# Recognition of an acidic helical surface by a minibinder

A surface crowded with carboxylates poses a problem of compensation: water solvates these groups well, and any partner that covers them must repay the loss. The site considered here, on a DNA alkylation repair enzyme from Paraprevotella, was a mostly helical surface of this kind, with nonpolar side chains scattered among the acids. The binder was a 69-residue miniprotein that presented two helices to it.

Target sequence: MVGQASSASEWQDMLSGRLPMREVRACGKCLAYDGMFRDTLYRIMADGDSRMAENAAWIFTYADTDLLPSLPPHYVDTWMERAMDTRSETLRRLLLTLISRSVLPHPFRTDFLDYCLIGMSSSRYPYSVRALCMKLAYKLCLPHPELLDELKSNLEIMEPDLLPPSLRSVRCRVMVGIVSQKRG

Starting binder: MSEEERRRQARLARLEDALLRARALVARRAERVDRAGGSPELERSRRLLRAQIDGLDEQIALVRELRRQ

In silico complex, binder last:
């Protein structure tokens, strides 16, 4: 009965509380097969309070890997808007994770690129969010050689020895990726 | 001047240089956004970049003050 909630109100009631991992994984697996459930969670992520939105985003992180790239572009656009505006560090991280697994919308969002470029260097953000910002900046810049040059310059001024290992590793991988794209 | 003080001054100088280079990159991006016109997305970019420049300027001023001590 709990896994078959049939209305937005029932899902909102479930998502207001603490969810055990088993429930989150089970709900995530349903996203590919239940479009109404998927759309309900999307609306909660767009407009729900932070706790409900966090739970909805958490469920989406357990979606099958092929689902997120297949979603309508407005899902990702809405996730970008909320990630930039939320005060919840948990919601920000979850939304950036979902965006990183998605096809980025066109046209290119200049404000989201700037958000990522600033965020990857921000001492106010947890290291996981800074790493996501680096990866997303690379993904956004990848089709545009002039933006890759700018990203490279921003990464070069970072002191690698001052970065925690996880962030240093992401910086290194992005720098290698930029060099590979700029053959010659 | 002591060896310890010399090392401190060298570290502060490197930090100031890094902050100035970061500021130059942000300023170049802010100039491009200013030339691009006035959409809501560009307005958010302008606010973000201005806030970052202000923060960098505060950090630069602090480093310069520490170097004078």
């Amino acid at each position: 009965m709990v896994g078959q909630a049939s209305s937005a109100s029932e899902w909102q009631d479930m998502l207001s509380g603490r969810l055990p991992m088993r429930e989150v994984r089970a709900c995530g697996k349903c996203l590919a097969y239940d479009g109404m459930f998927r759309d309900t969670l999307y609306r909660i992520m767009a407009d729900g309070d932070s706790r409900m939105a966090e739970n909805a985003a958490w469920i989406f992180t357990y979606a099958d890997t092929d689902l997120l790239p297949s979603l309508p572009p407005h899902y990702v656009d809405t996730w970008m808007e909320r990630a930039m505006d939320t005060r919840s560090e948990t919601l920000r991280r979850l939304l950036l994770t979902l965006i990183s697994r998605s096809v980025l919308p066109h046209p290119f969002r200049t404000d989201f690129l700037d958000y990522c470029l600033i965020g990857m260097s921000s001492s106010r953000y947890p290291y996981s969010v800074r790493a996501l910002c680096m990866k997303l900046a690379y993904k956004l810049c990848l089709p545009h050689p002039e933006l890759l040059d700018e990203l490279k310059s921003n990464l070069e001024i970072m002191e690698p020895d001052l970065l925690p290992p996880s962030l240093r590793s992401v910086r290194c991988r992005v720098m290698v990726g930029i060099v590979s794209q700029k053959r010659g | 001047m002591s060896e310890e003080e010399r090392r401190r001054q060298a570290r502060l100088a490197r930090l100031e240089d890094a902050l100035l280079r970061a500021r130059a990159l942000v300023a170049r991006r802010a100039e491009r956004v200013d030339r691009a016109g006035g959409s809501p997305e560009l307005e958010r970019s302008r606010r973000l970049l201005r806030a970052q420049i202000d923060g960098l300027d505060e950090q630069i001023a602090l480093v310069r003050e520490l170097r004078r001590q």

Every structure and outcome below reflects a prediction model's reading of the interface rather than a laboratory measurement. All mutations were in the binder, and each mutant was compared with the template, the best design up to that point.

## 1. R29W

Arg29, on the binder's first helix, formed salt bridges with target Asp114 and Glu150. R29W appeared to leave predicted affinity far lower. The mutant could not be placed reliably, probably because a bulky, neutral indole could not replace a cation between two carboxylates.

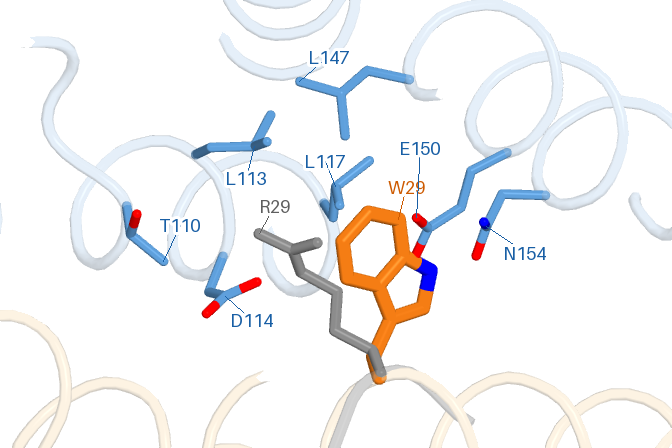
R29W laid onto the template's pose near target Asp114 and Glu150, with the old side chain gray, the new one orange and target residues blue. Here and below, any dashes link polar atoms that lie close in one sampled model; the text counts only contacts that most of the models share.

## 2. S45A

Ser45, on the second helix, was hydrogen-bonded to target Asp114. Given S45A, the model expected greatly diminished binding. No dependable pose emerged, suggesting that this template relied on the hydroxyl.

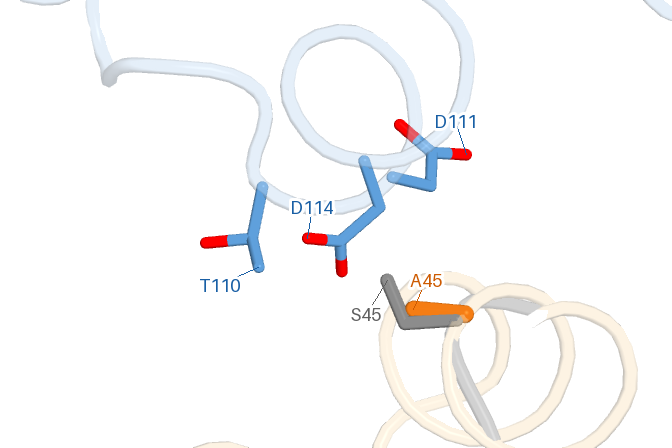
S45A laid onto the template's pose beside target Thr110, Asp111 and Asp114.

## 3. S45H

S45H exchanged the same serine, the partner of target Asp114, for histidine. Introducing it sharply decreased predicted affinity. The binding geometry became uncertain. Imidazole can donate a hydrogen bond, but the ring may have been too large here.

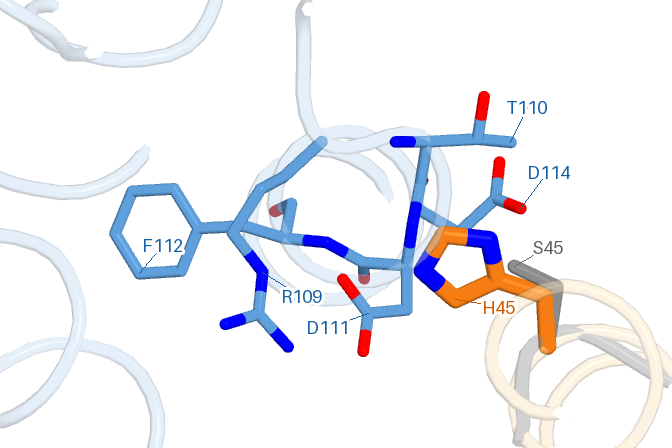
S45H laid onto the template's pose near target Arg109, Asp111 and Asp114.

## 4. S45Q

S45Q put a flexible amide in place of the hydroxyl that bonded to target Asp114. By the model's account, this was a heavy loss for binding. No convincing complex formed, and glutamine plausibly reached too far to reproduce serine's bond.

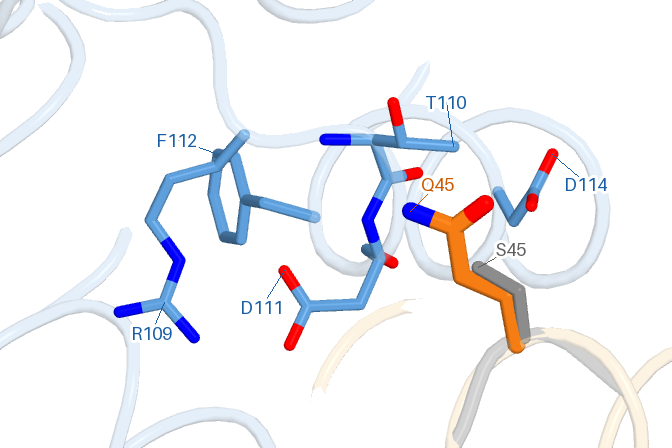
S45Q laid onto the template's pose near target Thr110, Asp111 and Asp114.

## 5. S45T

S45T kept a hydroxyl where serine had met target Asp114 and added a methyl group. It seemed to leave computed affinity lower, though less drastically than the preceding substitutions. The pose was again unreliable. The hydroxyl may have offered partial compensation for an awkward branch.

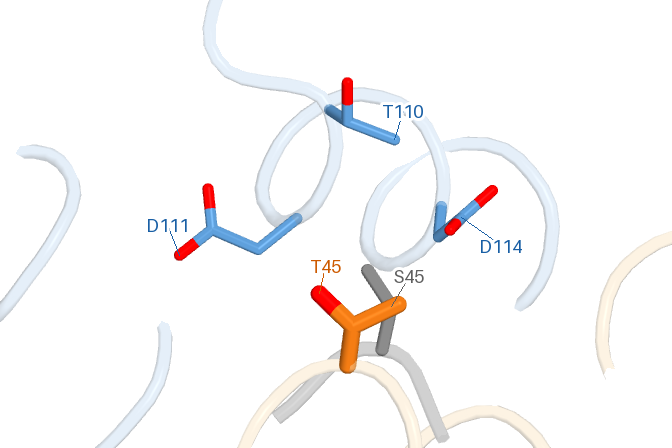
S45T with target Thr110, Asp111 and Asp114.

## 6. L25V

Leu25, on the first helix, rested against target Ser153, Asn154 and Ile157. With L25V, the expected binding was much diminished. The model settled on no trustworthy arrangement. Valine perhaps surrendered leucine's reach while adding bulk beside the backbone, and it also suits helices less well.

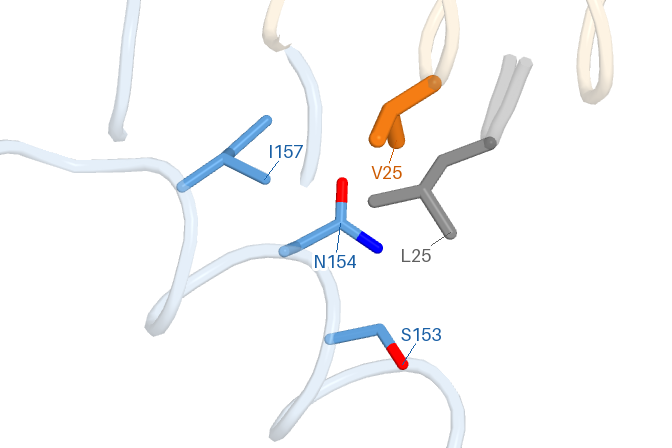
L25V with target Ser153, Asn154 and Ile157.

## 7. L25A

L25A cut the leucine that touched target Ser153, Asn154 and Ile157 back to a methyl group. This greatly increased predicted affinity, and the mutant became the template.

Ala25 lay against target Glu150, and contacts changed along both helices. Binder Leu15 and Leu19 reached target Ile157, and binder Arg21 paired with target Glu156. Binder Glu41 no longer sat close to the like charge of target Asp111, while binder Leu42 left target Thr110. The small side chain apparently let the binder reseat itself, so leucine may have been an obstacle despite its contacts.

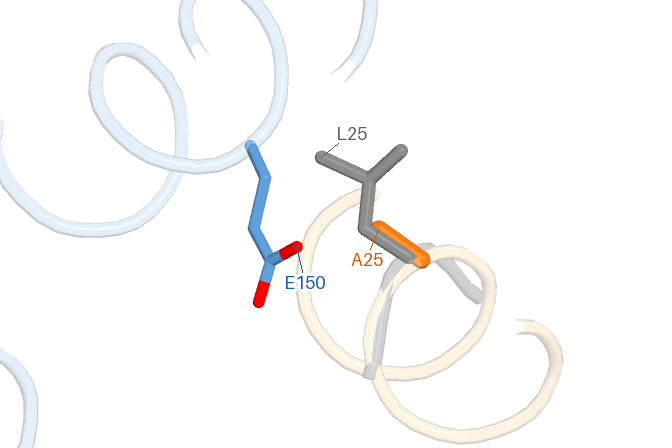
L25A beside target Glu150, with the old binder laid onto the new pose.

## 8. E41R

In the new template, Glu41 on the second helix lay near another acid, target Glu81. As modelled, E41R was a gain for binding, and it was carried forward with L25A.

Arg41 formed a salt bridge with target Asp77 and leaned on target Arg109 despite their shared charge. Replacing acid–acid repulsion with an ion pair probably outweighed that cost. Binder Ser45 also moved its hydrogen bond from target Asp114 to the backbone of Asp111.

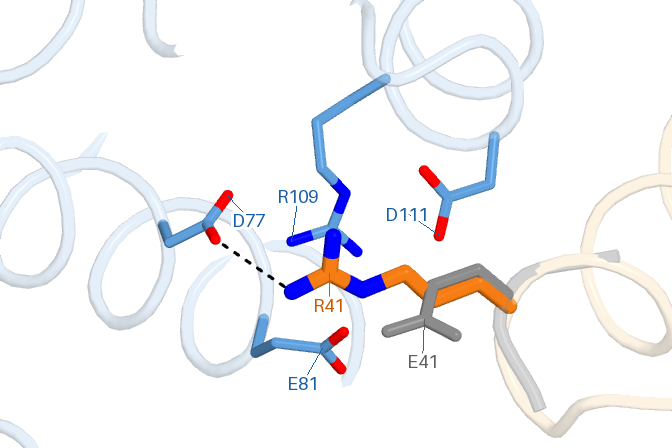
E41R among target Asp77, Glu81, Arg109 and Asp111.

## 9. L48N

Leu48, on the second helix, nestled against target Asp114, Tyr115 and Ile118. L48N appeared to leave modelled affinity far lower. No credible pose remained. An amide of roughly leucine's size presumably covered the tyrosine and isoleucine poorly and was costly to desolvate.

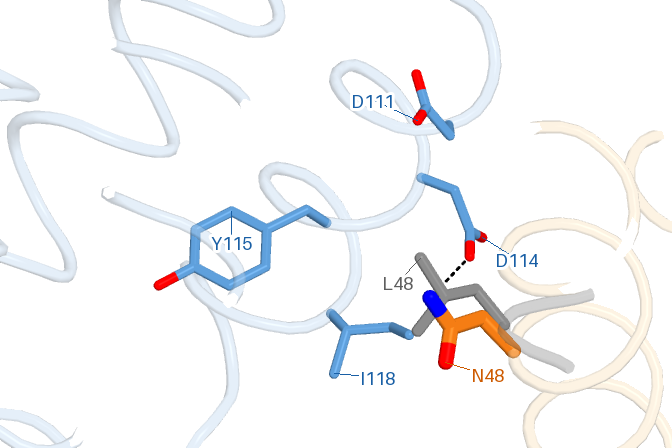
L48N with target Asp114, Tyr115 and Ile118.

## 10. R67M

Arg67, near the end of the second helix, had no persistent contact with the target. Given R67M, the model expected essentially unaltered binding, and the template was retained. Methionine found no partner either, as befitted a position outside the interface.

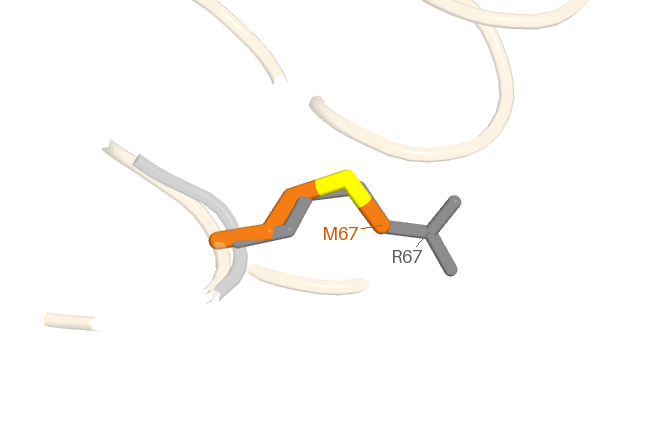
R67M, with no target residue close enough to be drawn.

## 11. L19F

Leu19, on the first helix, made a nonpolar contact with target Ile157. Introducing L19F decreased predicted affinity. Phe19 still met Ile157, but binder Leu15 no longer did. Binder Ala22 gained contact with target Ser153, and binder Ser45 regained its bond to target Asp114. The ring may have displaced Leu15, at a cost these additions did not repay.

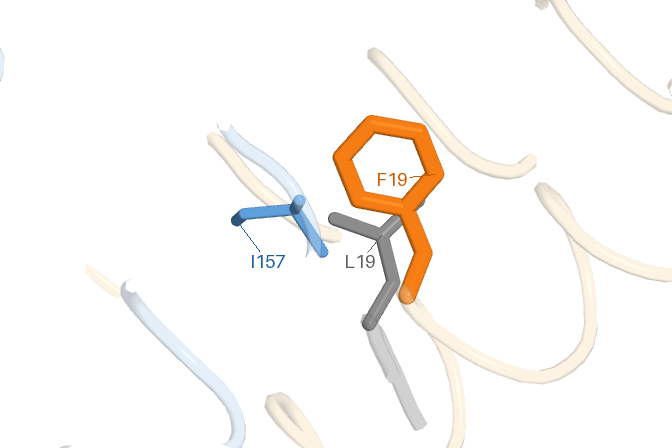
L19F beside target Ile157.

## 12. R44Y

Arg44, on the second helix, formed salt bridges with target Glu81, Asp85 and Asp111, and lay against Met84 near the like-charged Arg109. In the prediction, R44Y was a severe loss for binding. The mutant had no well-defined placement, most likely because a neutral phenol could not satisfy the acid cluster.

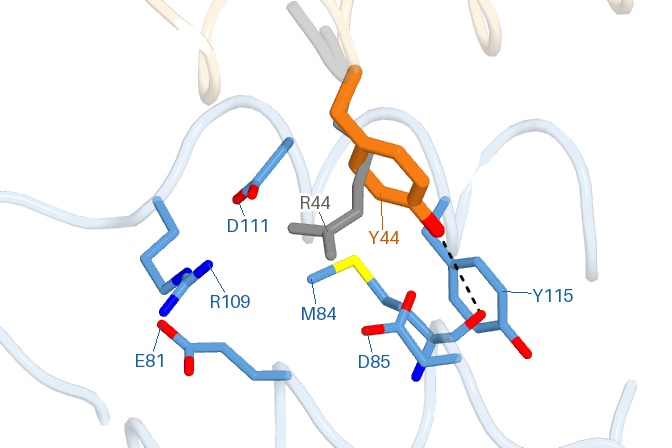
R44Y among target Glu81, Met84, Asp85 and Asp111.

## 13. A25N

Ala25 of the template sat against target Glu150. A25N seemed to leave predicted affinity much lower. Asn25 kept that contact and added a hydrogen bond to target Ser153. Elsewhere, however, binder Leu15 and Ser45 lost their packing against target Ile157 and Asp111, respectively, and binder Gln52 lost its bond to target Asp114. The larger residue probably disturbed the close seating that alanine allowed.

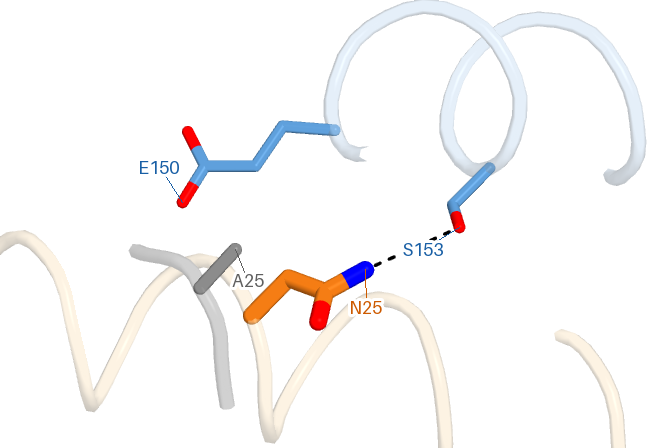
A25N with target Glu150 and Ser153.

## 14. V26A

Val26, on the first helix, only grazed target Glu150. With V26A, the model expected improved binding, and the mutation joined L25A and E41R in the template. Ala26 remained just as marginal a contact, but binder Ala22 now met target Ser153. Removing the branch may have eased the helix closer or stabilized it, though the local contact offered no explanation.

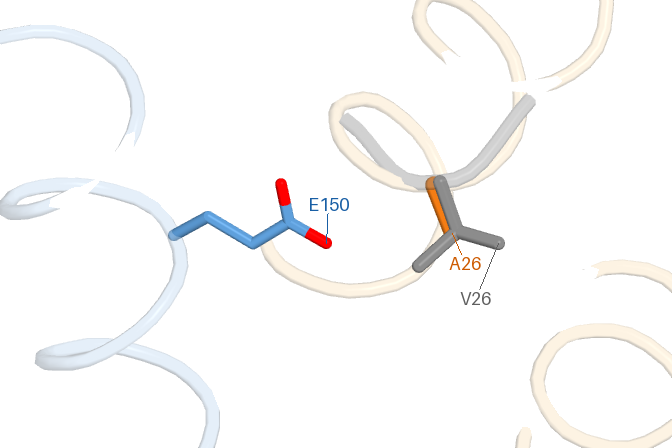
V26A near target Glu150.

## 15. A18L

Ala18, on the first helix, abutted target Glu156. Introducing A18L markedly decreased computed affinity. Leu18 still touched Glu156, but binder Arg21 lost both its salt bridge to that residue and its hydrogen bond to target Ser153. Binder Ala22 also parted from Ser153. The added bulk likely propped the helix away.

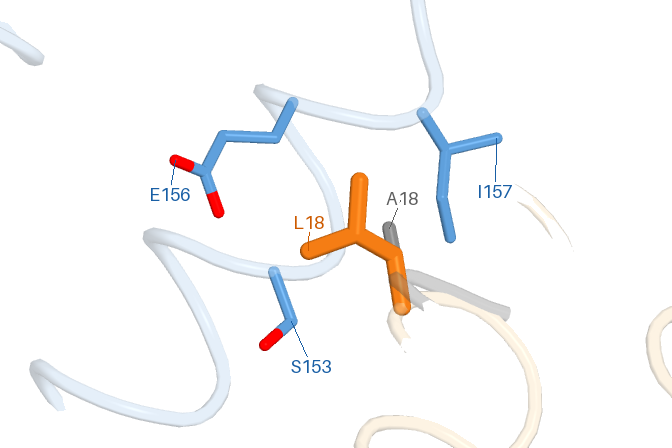
A18L with target Ser153, Glu156 and Ile157.

## 16. L48K

L48K placed a cation where leucine had covered target Asp114, Tyr115 and Ile118. In the model's view, it was a major loss for binding. No reliable complex was obtained. Taken with L48N, this suggested that the position needed nonpolar packing even with an acid nearby.

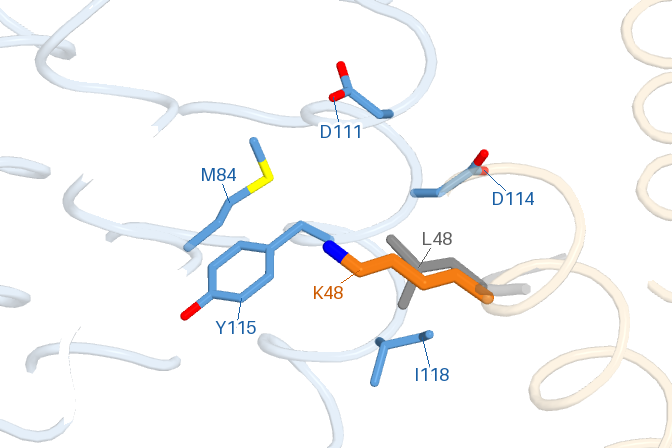
L48K laid onto the template's pose near target Asp114, Tyr115 and Ile118.

## 17. S45A

In this template, Ser45 rested against target Asp111 without bonding to Asp114. S45A appeared to leave predicted affinity about where it was, and serine was kept. Ala45 touched target Thr110 and Asp111, while binder Arg41 lost its contact with Asp111. The contrast with mutant 2 suggested that the hydroxyl had become dispensable once other contacts supported the interface.

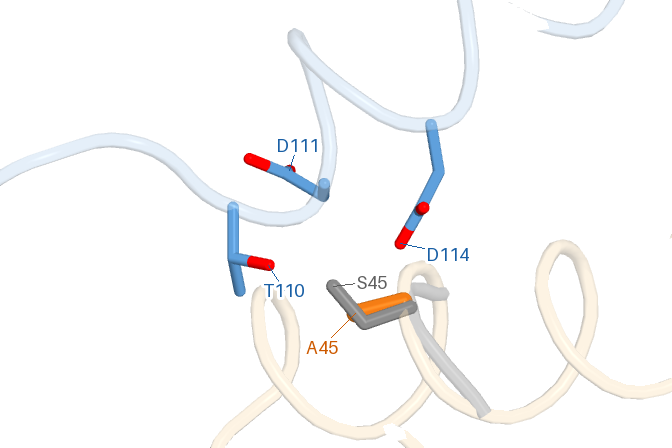
S45A with target Thr110, Asp111 and Asp114.

## 18. A18V

A18V added a compact branch to the alanine facing target Glu156. Given this mutation, the model expected greatly diminished binding. Val18 touched target Ser153 as well as Glu156, but binder Arg21 and Ala22 lost their hold on Ser153, and binder Leu15 left target Ile157. As with leucine, extra volume seemed to come at the neighbors' expense.

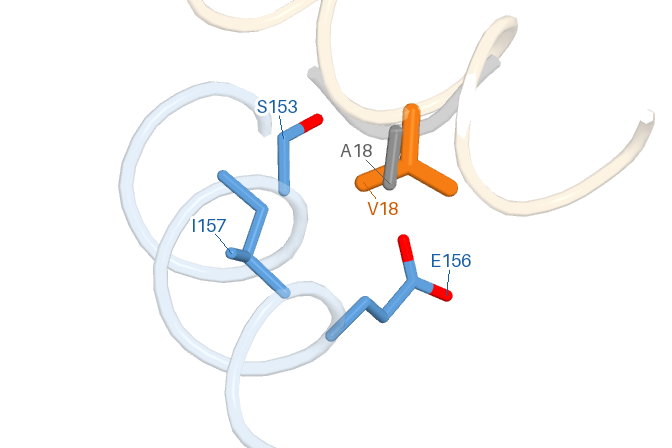
A18V with target Ser153, Glu156 and Ile157.

## The resulting design and the site's preferences

The best design was L25A+V26A+E41R, predicted to bind far better than the starting binder and modelled with a confident interface.

Final binder: MSEEERRRQARLARLEDALLRARAAAARRAERVDRAGGSPRLERSRRLLRAQIDGLDEQIALVRELRRQ

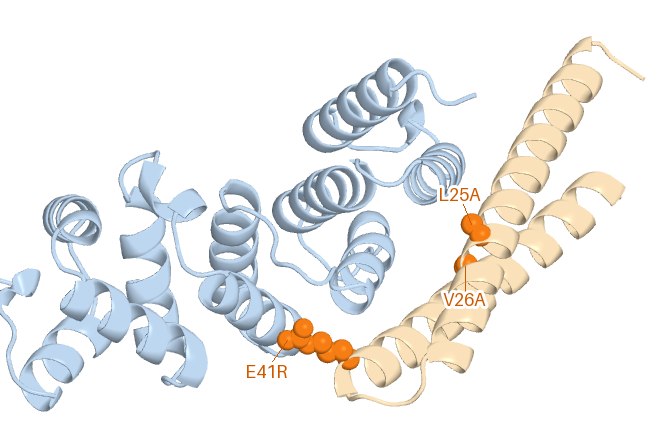
The whole complex, with the target pale blue, the binder pale orange and the side chains of L25A+V26A+E41R as orange spheres.

The predictions favored binder arginines opposite the target's acids: Arg21 at Glu156, Arg29 at Asp114 and Glu150, Arg41 at Asp77 and Glu81, and Arg44 at Glu81, Asp85 and Asp111. Opposite the nonpolar patches they favored leucine, with binder Leu48 on target Tyr115 and Ile118, and binder Leu19 sharing target Ile157 with Leu15. Binder Leu49 and Gln52 added contacts at target Asp114, although these, like Leu15 and Arg21, were never varied.

Where the first helix ran past the target, the predictions favored alanine at binder positions 18, 25 and 26. Position 45 was best served by serine in the starting design and tolerated alanine in the later template. They disfavored aromatic rings at 19, 29 and 44, an acid at 41, a polar or charged residue at 48, and added bulk at 18 or 25, where a new local contact could cost several others along the interface.